The target is a toxin from Cyanobacteriota.

Target sequence: MNFEWDEQKNELNISKHGFDFADAYRVFQLPIAVELDERNDYGEDRWIGIGLLDGRIVVIVYTEPDDKTIRIISLRKALTHERKRYEQYLKNRLV

Starting nanobody, numbered sequentially along its chain: QVQLVESGGGLVQPGGSLRLSCAASGFRLSSYALNWVRQPPGKGLEWVSGIRPIFGVTTYADSVEGRFTIIRDNDKKMVYLQMTSLKTEDTAVYYCARETVNLYSDDFLVYDVEGQGTQVTVSS

The two are predicted to dock like this:
């Protein structure tokens, strides 16, 4: 599995959110709740995930250019509602 | 069109083994969390095992851990459940399910159960 990103977008993400896309692979090594965003505004399908990075609940936005590649778009701390959703996801596997 | 078709069930004695198969089509297997769920007679759905997206980390219900193994084959678009040391309480219809999560709506977590399931009966 290969991870890629736009370096300028990563620099902006570090400045704005304090997260480096180089660490994003670790989010996928732990429980992650993922949703496919099929909205037409992007011209490509995007995934939104809520997971864990270094003990923090984070939101990750990514695409899948091919079967072996994950392209990172955004990585930020989860908002309160998003954190509650992730905690619910971990607690209730059959709801 | 998303499809999940289960097979491999049957009648087996306690202590026996079975391997369930799930043929998937219409989506990339590695992109979604995939789960086995079961419905015992007269009861609701019970989660059995799951496999996480991307790296494929596996998880198990306490009742099956050490006895069941979930396997994903991305190239063949197959998910398996290898069951060993079967008990009478494992008797159920088993379904392969794709996990659908709606992070920002009231319908938060939905299992896409598309097939008829496969019956496993563990009886003396």
């Amino acid at each position: 599995m290969n991870f890629e990103w736009d370096e300028q977008k990563n620099e902006l993400n570090i400045s704005k959110h304090g997260f480096d896309f180089a660490d994003a692979y670790r989010v996928f090594q732990l429980p992650i709740a993922v949703e496919l965003d099929e909205r037409n505004d992007y011209g490509e399908d995007r995934w939104i995930g809520i997971g864990l990075l270094d003990g923090r609940i984070v939101v990750i936005v990514y695409t899948e250019p091919d079967d072996k590649t994950i392209r990172i778009i955004s990585l930020r701390k989860a908002l309160t509602h998003e954190r509650k959703r992730y905690e619910q996801y971990l607690k209730n596997r059959l709801v | 069109q998303v499809q999940l078709v289960e097979s491999g069930g049957g009648l087996v004695q306690p202590g026996g083994s079975l391997r369930l198969s799930c043929a998937a089509s219409g989506f990339r297997l590695s992109s979604y969390a995939l789960n086995w769920v079961r419905q015992p007679p007269g009861k609701g759905l019970e989660w059995v095992s799951g496999i996480r997206p991307i790296f494929g980390v596996t998880t198990y219900a306490d009742s099956v851990e050490g006895r069941f193994t979930i396997i994903r084959d991305n190239d063949k678009k197959m998910v398996y459940l290898q069951m060993t040391s079967l008990k009478t309480e494992d008797t159920a219809v088993y379904y392969c399910a794709r996990e659908t999560v709606n992070l920002y709506s009231d319908d938060f977590l939905v299992y896409d159960v598309e097939g008829q399931g496969t019956q496993v009966t563990v009886s003396s």

All structures and outcomes here are computed predictions, not laboratory measurements.

The first step is Y111L in the binder, and predicted binding moves sharply downward. Y111 lies against target R93 and L94 and hydrogen-bonds to the R93 backbone, whereas leucine only grazes L94. This target loop seems to need the reach of the tyrosine ring, and perhaps its hydroxyl. The starting sequence remains the working design.

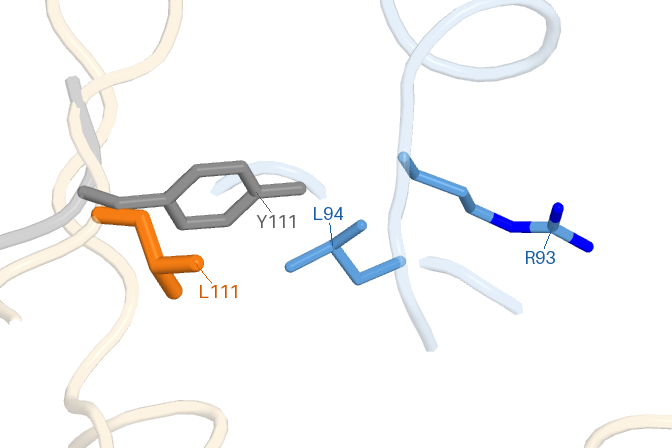
Y111L beside target R93 and L94, with the old side chain gray, the new one orange and target residues blue. In every panel, a dashed line is a polar contact in that particular model; the discussion ignores those that don't recur across predictions.

Taken on its own, F55R appears to disfavor binding strongly in the prediction. F55 rests against target F3, F28 and Q29, a largely nonpolar patch. The arginine variant cannot be placed reliably, so its contacts are unknown, but burying a charge among aromatic rings is a plausible cost.

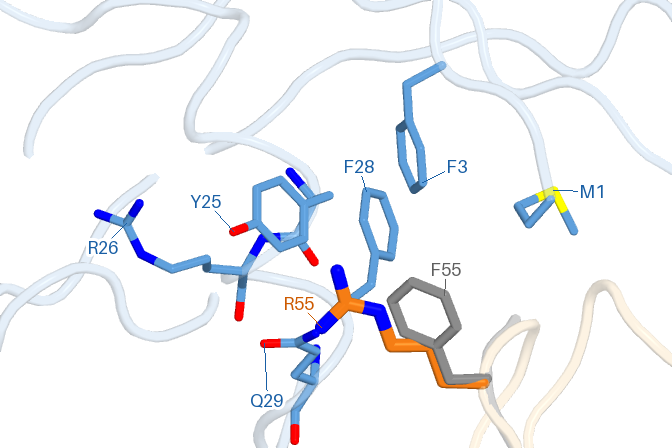
F55R laid onto the earlier design's pose, near target M1, F3, Y25, R26, F28 and Q29.

Against the target, the Y111V form is predicted to perform far worse than the working design. No dependable binding arrangement emerges for it. Valine is shorter even than leucine, and presumably also fails to replace the ring against target R93 and L94.

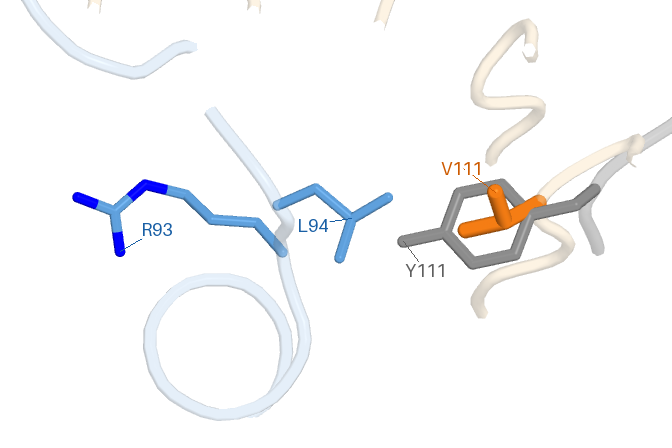
Y111V with target R93 and L94.

With F55P, the binder is expected to grip the target far less well, and its placement is uncertain. Proline is nonpolar, but offers little reach toward target F3 and F28 and restricts the backbone of the binder's loop. Either property could explain the loss.

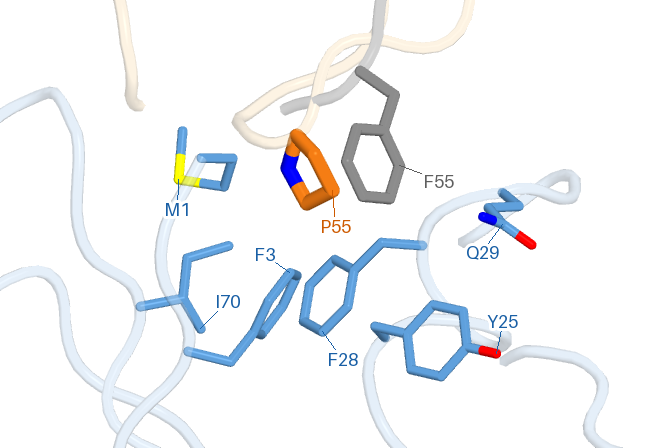
F55P among target M1, F3, Y25, F28, Q29 and I70.

The binder bearing L103Y is modelled as sticking far worse than the working design. L103 nestles against target E35, I48 and I50, with backbone hydrogen bonds to E35 and R85. Tyrosine keeps these and adds packing and a hydrogen bond with target E82. However, binder Y104 loses its own hold on E82, and the hydrogen bond from binder Y111 shifts from target R93 to L94. The longer, polar side chain may make its new contact at its neighbor's expense.

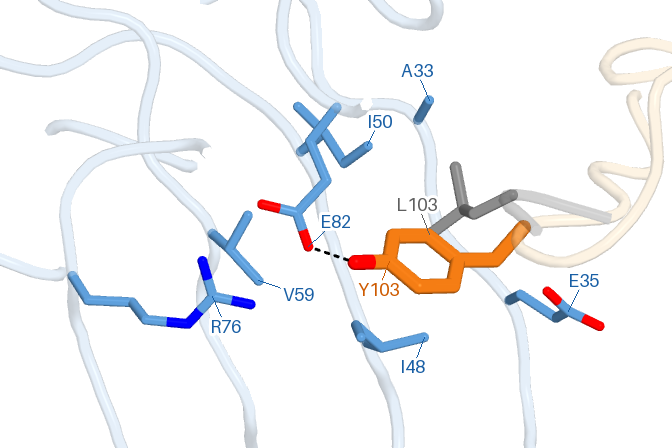
L103Y amid target A33, E35, I48, I50 and E82.

For L103V, the direction of predicted binding is downward. The backbone hydrogen bonds survive, but valine retains packing only with target I50, giving up E35 and I48, and binder Y111 loses target R93. Valine is probably too short to fill this site. The working design is still the starting sequence.

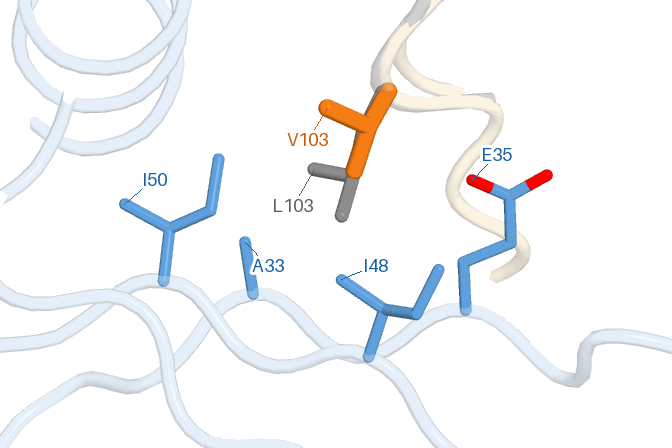
L103V with target A33, E35, I48 and I50.

Taken on its own, N102R is predicted to favor binding, and it joins the working design. Both asparagine and arginine merely brush target E35. Elsewhere, binder R52 gains a hydrogen bond to the target Q29 backbone, binder V101 replaces L109 against target Y89, and binder Y111 loses its hydrogen bond to target R93. A positive charge near acidic E35 may help, but no salt bridge appears, and the direct contacts do not explain the gain.

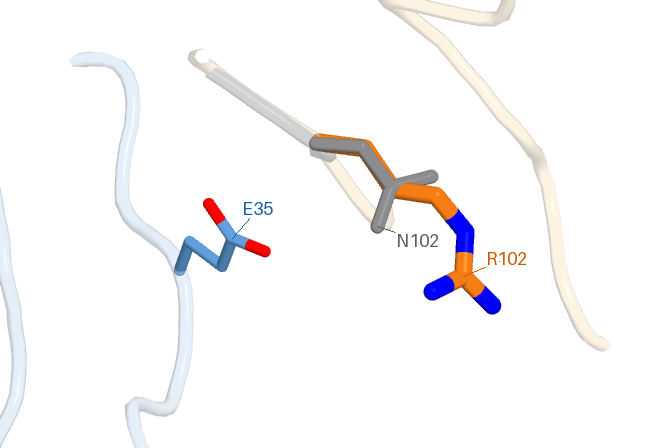
N102R near target E35.

Against the target, the F108V form performs on a par with the working design in the prediction, and is not kept. Valine still meets target Q88 and Y89 but loses the ring's contact with R85, while binder Y104 lets go of target E82. Binder L109 settles against target Y89, N92 and R93, possibly compensating along this helix.

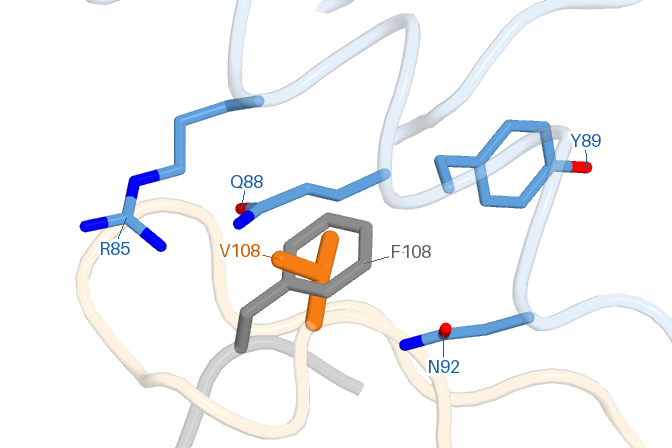
F108V beside target R85, Q88, Y89 and N92.

With L103F, the computed grip is about the same, so leucine stays. Phenylalanine preserves leucine's contacts and adds target A33. Binder Y104 loses target E82 here too, so that loss alone cannot account for the L103Y result. The comparison suggests that the site has room for a ring but poorly accommodates the added hydroxyl.

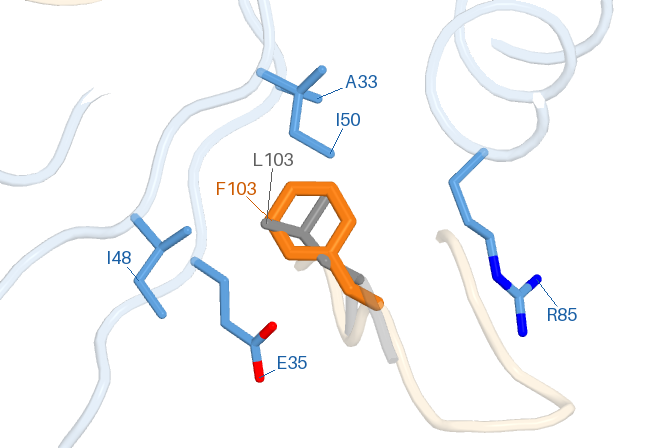
L103F with target A33, E35, I48, I50 and R85.

The binder bearing F55L is predicted to stick better than the working design, and the swap is carried forward alongside N102R. Before the swap, F55 touches target M1, F3, Y25, F28 and Q29. Leucine keeps M1, F3 and F28, while binder V57 takes up contact with Q29. A smaller hydrophobic side chain may fit this patch more comfortably, without arginine's charge or proline's backbone constraint.

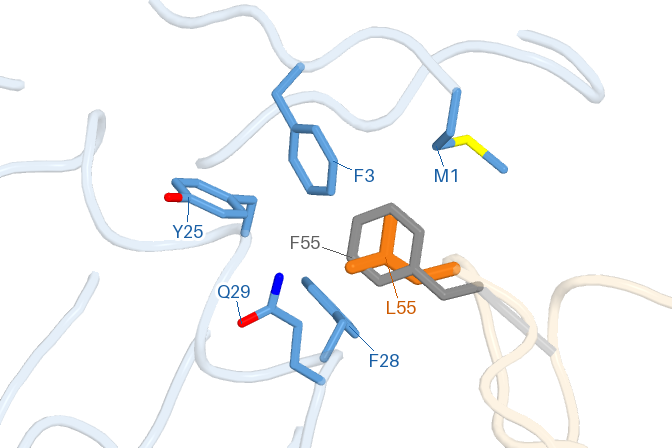
F55L among target M1, F3, Y25, F28 and Q29.

For Y104W, predicted binding shows no clear movement, and tyrosine stays. In the current working design Y104 only skims target E35, whereas tryptophan lies against target H81, E82 and R85. The added contact brings no evident benefit, which suggests that this position contributes little.

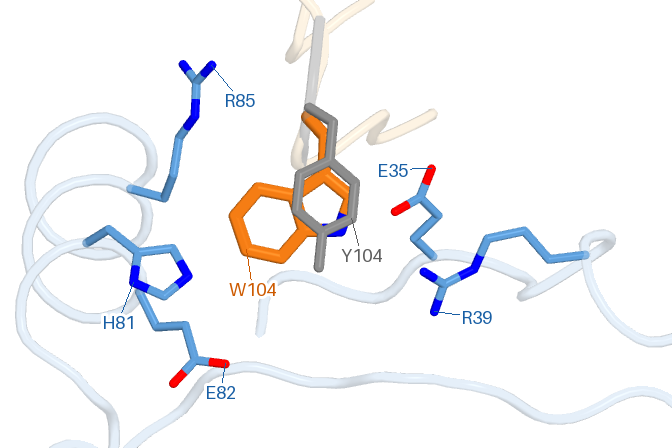
Y104W with target E35, R39, H81, E82 and R85.

Taken on its own, T100K appears neutral for computed binding and is set aside. Neither threonine nor lysine makes lasting contact with the target, so the new charge has no obvious partner.

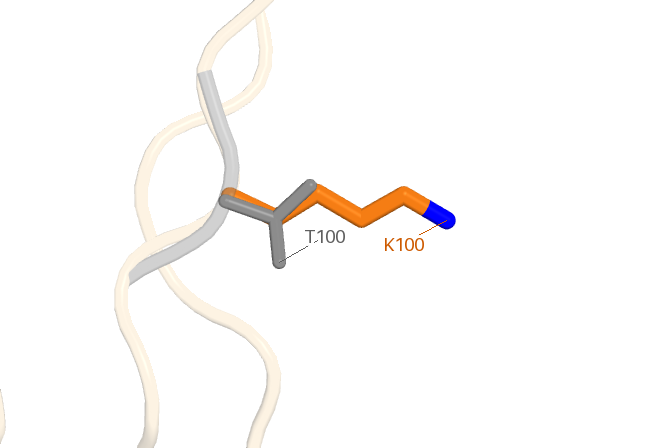
T100K, with no target residue close enough to be drawn.

Against the target, the L109V form is expected to perform on a par with the working design, which keeps leucine. L109 leans on target Y89 and R93, while valine maintains no contact. That packing therefore seems dispensable, perhaps because other binder residues also cover Y89 and R93.

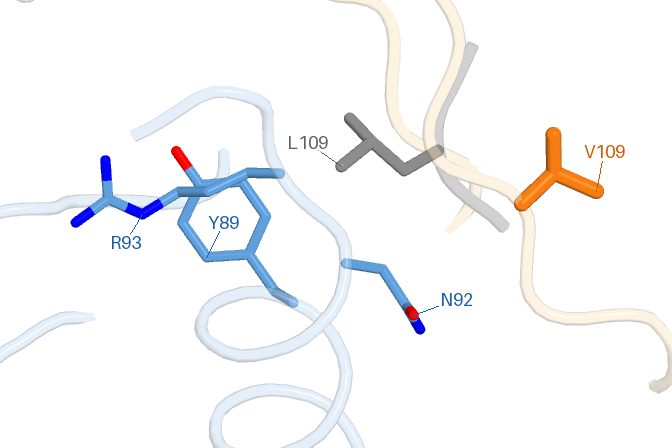
L109V near target Y89, N92 and R93.

With R52M, the binder's modelled grip is about the same, and the swap is not adopted. R52 hydrogen-bonds to the target Q29 backbone and lies along L30 and P31. Methionine gives up the bond, keeps P31 and reaches target Y89, while binder V57 picks up L30. The new nonpolar contacts may offset what is lost.

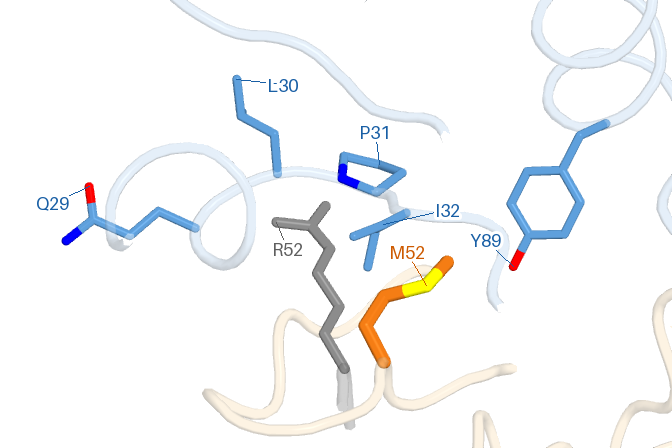
R52M with target Q29, L30, P31, I32 and Y89.

The binder bearing R52G is predicted to stick about as well as the working design, which retains arginine. Glycine keeps none of arginine's contacts with target Q29, L30 and P31. Among other shifts, binder V57 again meets L30, and binder E99 forms a salt bridge with target R93. Together with R52M, this step suggests that neighboring residues can make up for the side chain at position 52.

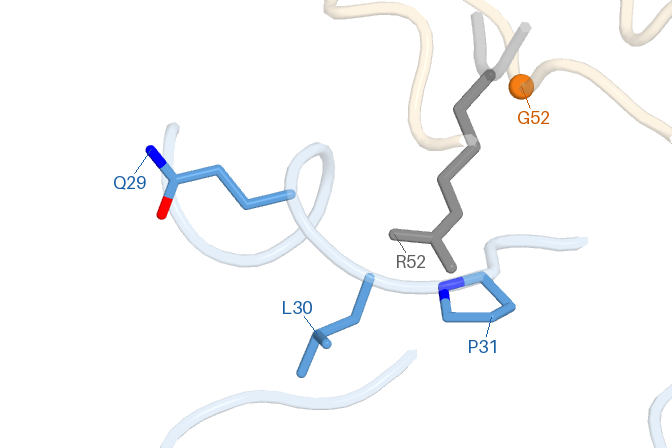
R52G beside target Q29, L30 and P31.

For Y104M, predicted binding holds level, and the working design is unchanged. A glancing contact with target E35 gives way to an equally faint one with R85. As with tryptophan, the identity of this side chain seems to matter little.

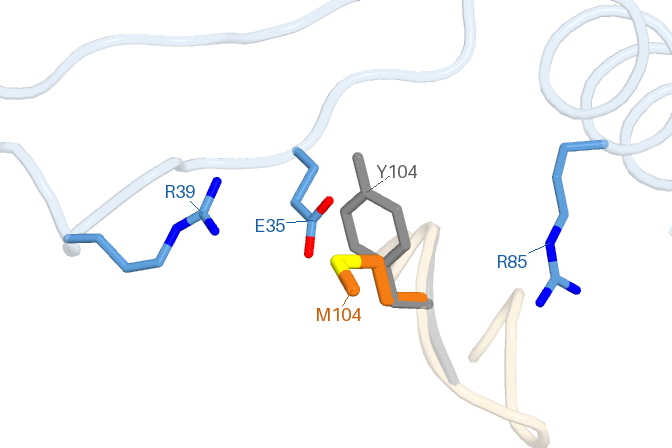
Y104M near target E35, R39 and R85.

The best design overall is F55L/N102R, which is predicted to bind far better than the starting nanobody and has a confidently modelled interface.

Final sequence: QVQLVESGGGLVQPGGSLRLSCAASGFRLSSYALNWVRQPPGKGLEWVSGIRPILGVTTYADSVEGRFTIIRDNDKKMVYLQMTSLKTEDTAVYYCARETVRLYSDDFLVYDVEGQGTQVTVSS

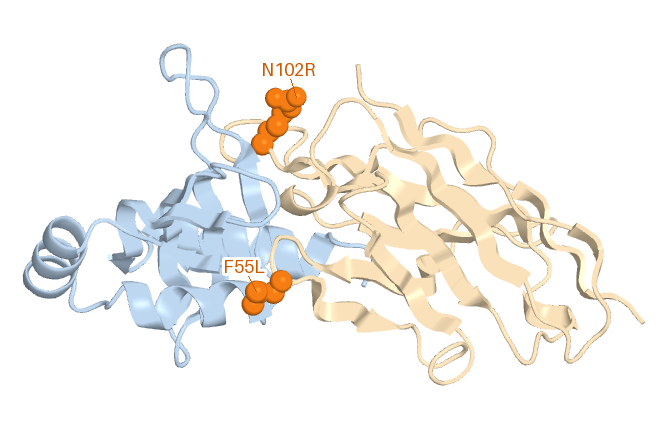
The final complex, with the target pale blue, the binder pale orange and the F55L/N102R side chains as orange spheres.

The predictions favor a binder that meets this target's nonpolar patches with side chains of well-matched size, especially at binder positions 55, 103 and 111. At 55, leucine suits target M1, F3 and F28 better than phenylalanine does. At 103, leucine or phenylalanine covers target I48 and I50 while a backbone hydrogen bond holds E35. At 111, tyrosine reaches target R93 and L94. Arginine is also preferred to asparagine at binder 102, near target E35, although the reason is uncertain.

Around these positions, the modelled interface includes salt bridges from binder R28 to target E64 and D67, binder S31 and Y32 against target W47, binder P53 and I54 on nonpolar surface, and a hydrogen bond from binder E99 to target Y89. No swap tests their importance. Binder positions 52, 100, 104, 108 and 109 accept the individual swaps tried with no clear gain or loss. What the predictions disfavor is arginine or proline at 55, the shorter valine or the hydroxyl-bearing tyrosine at 103, and a smaller aliphatic side chain in place of Y111.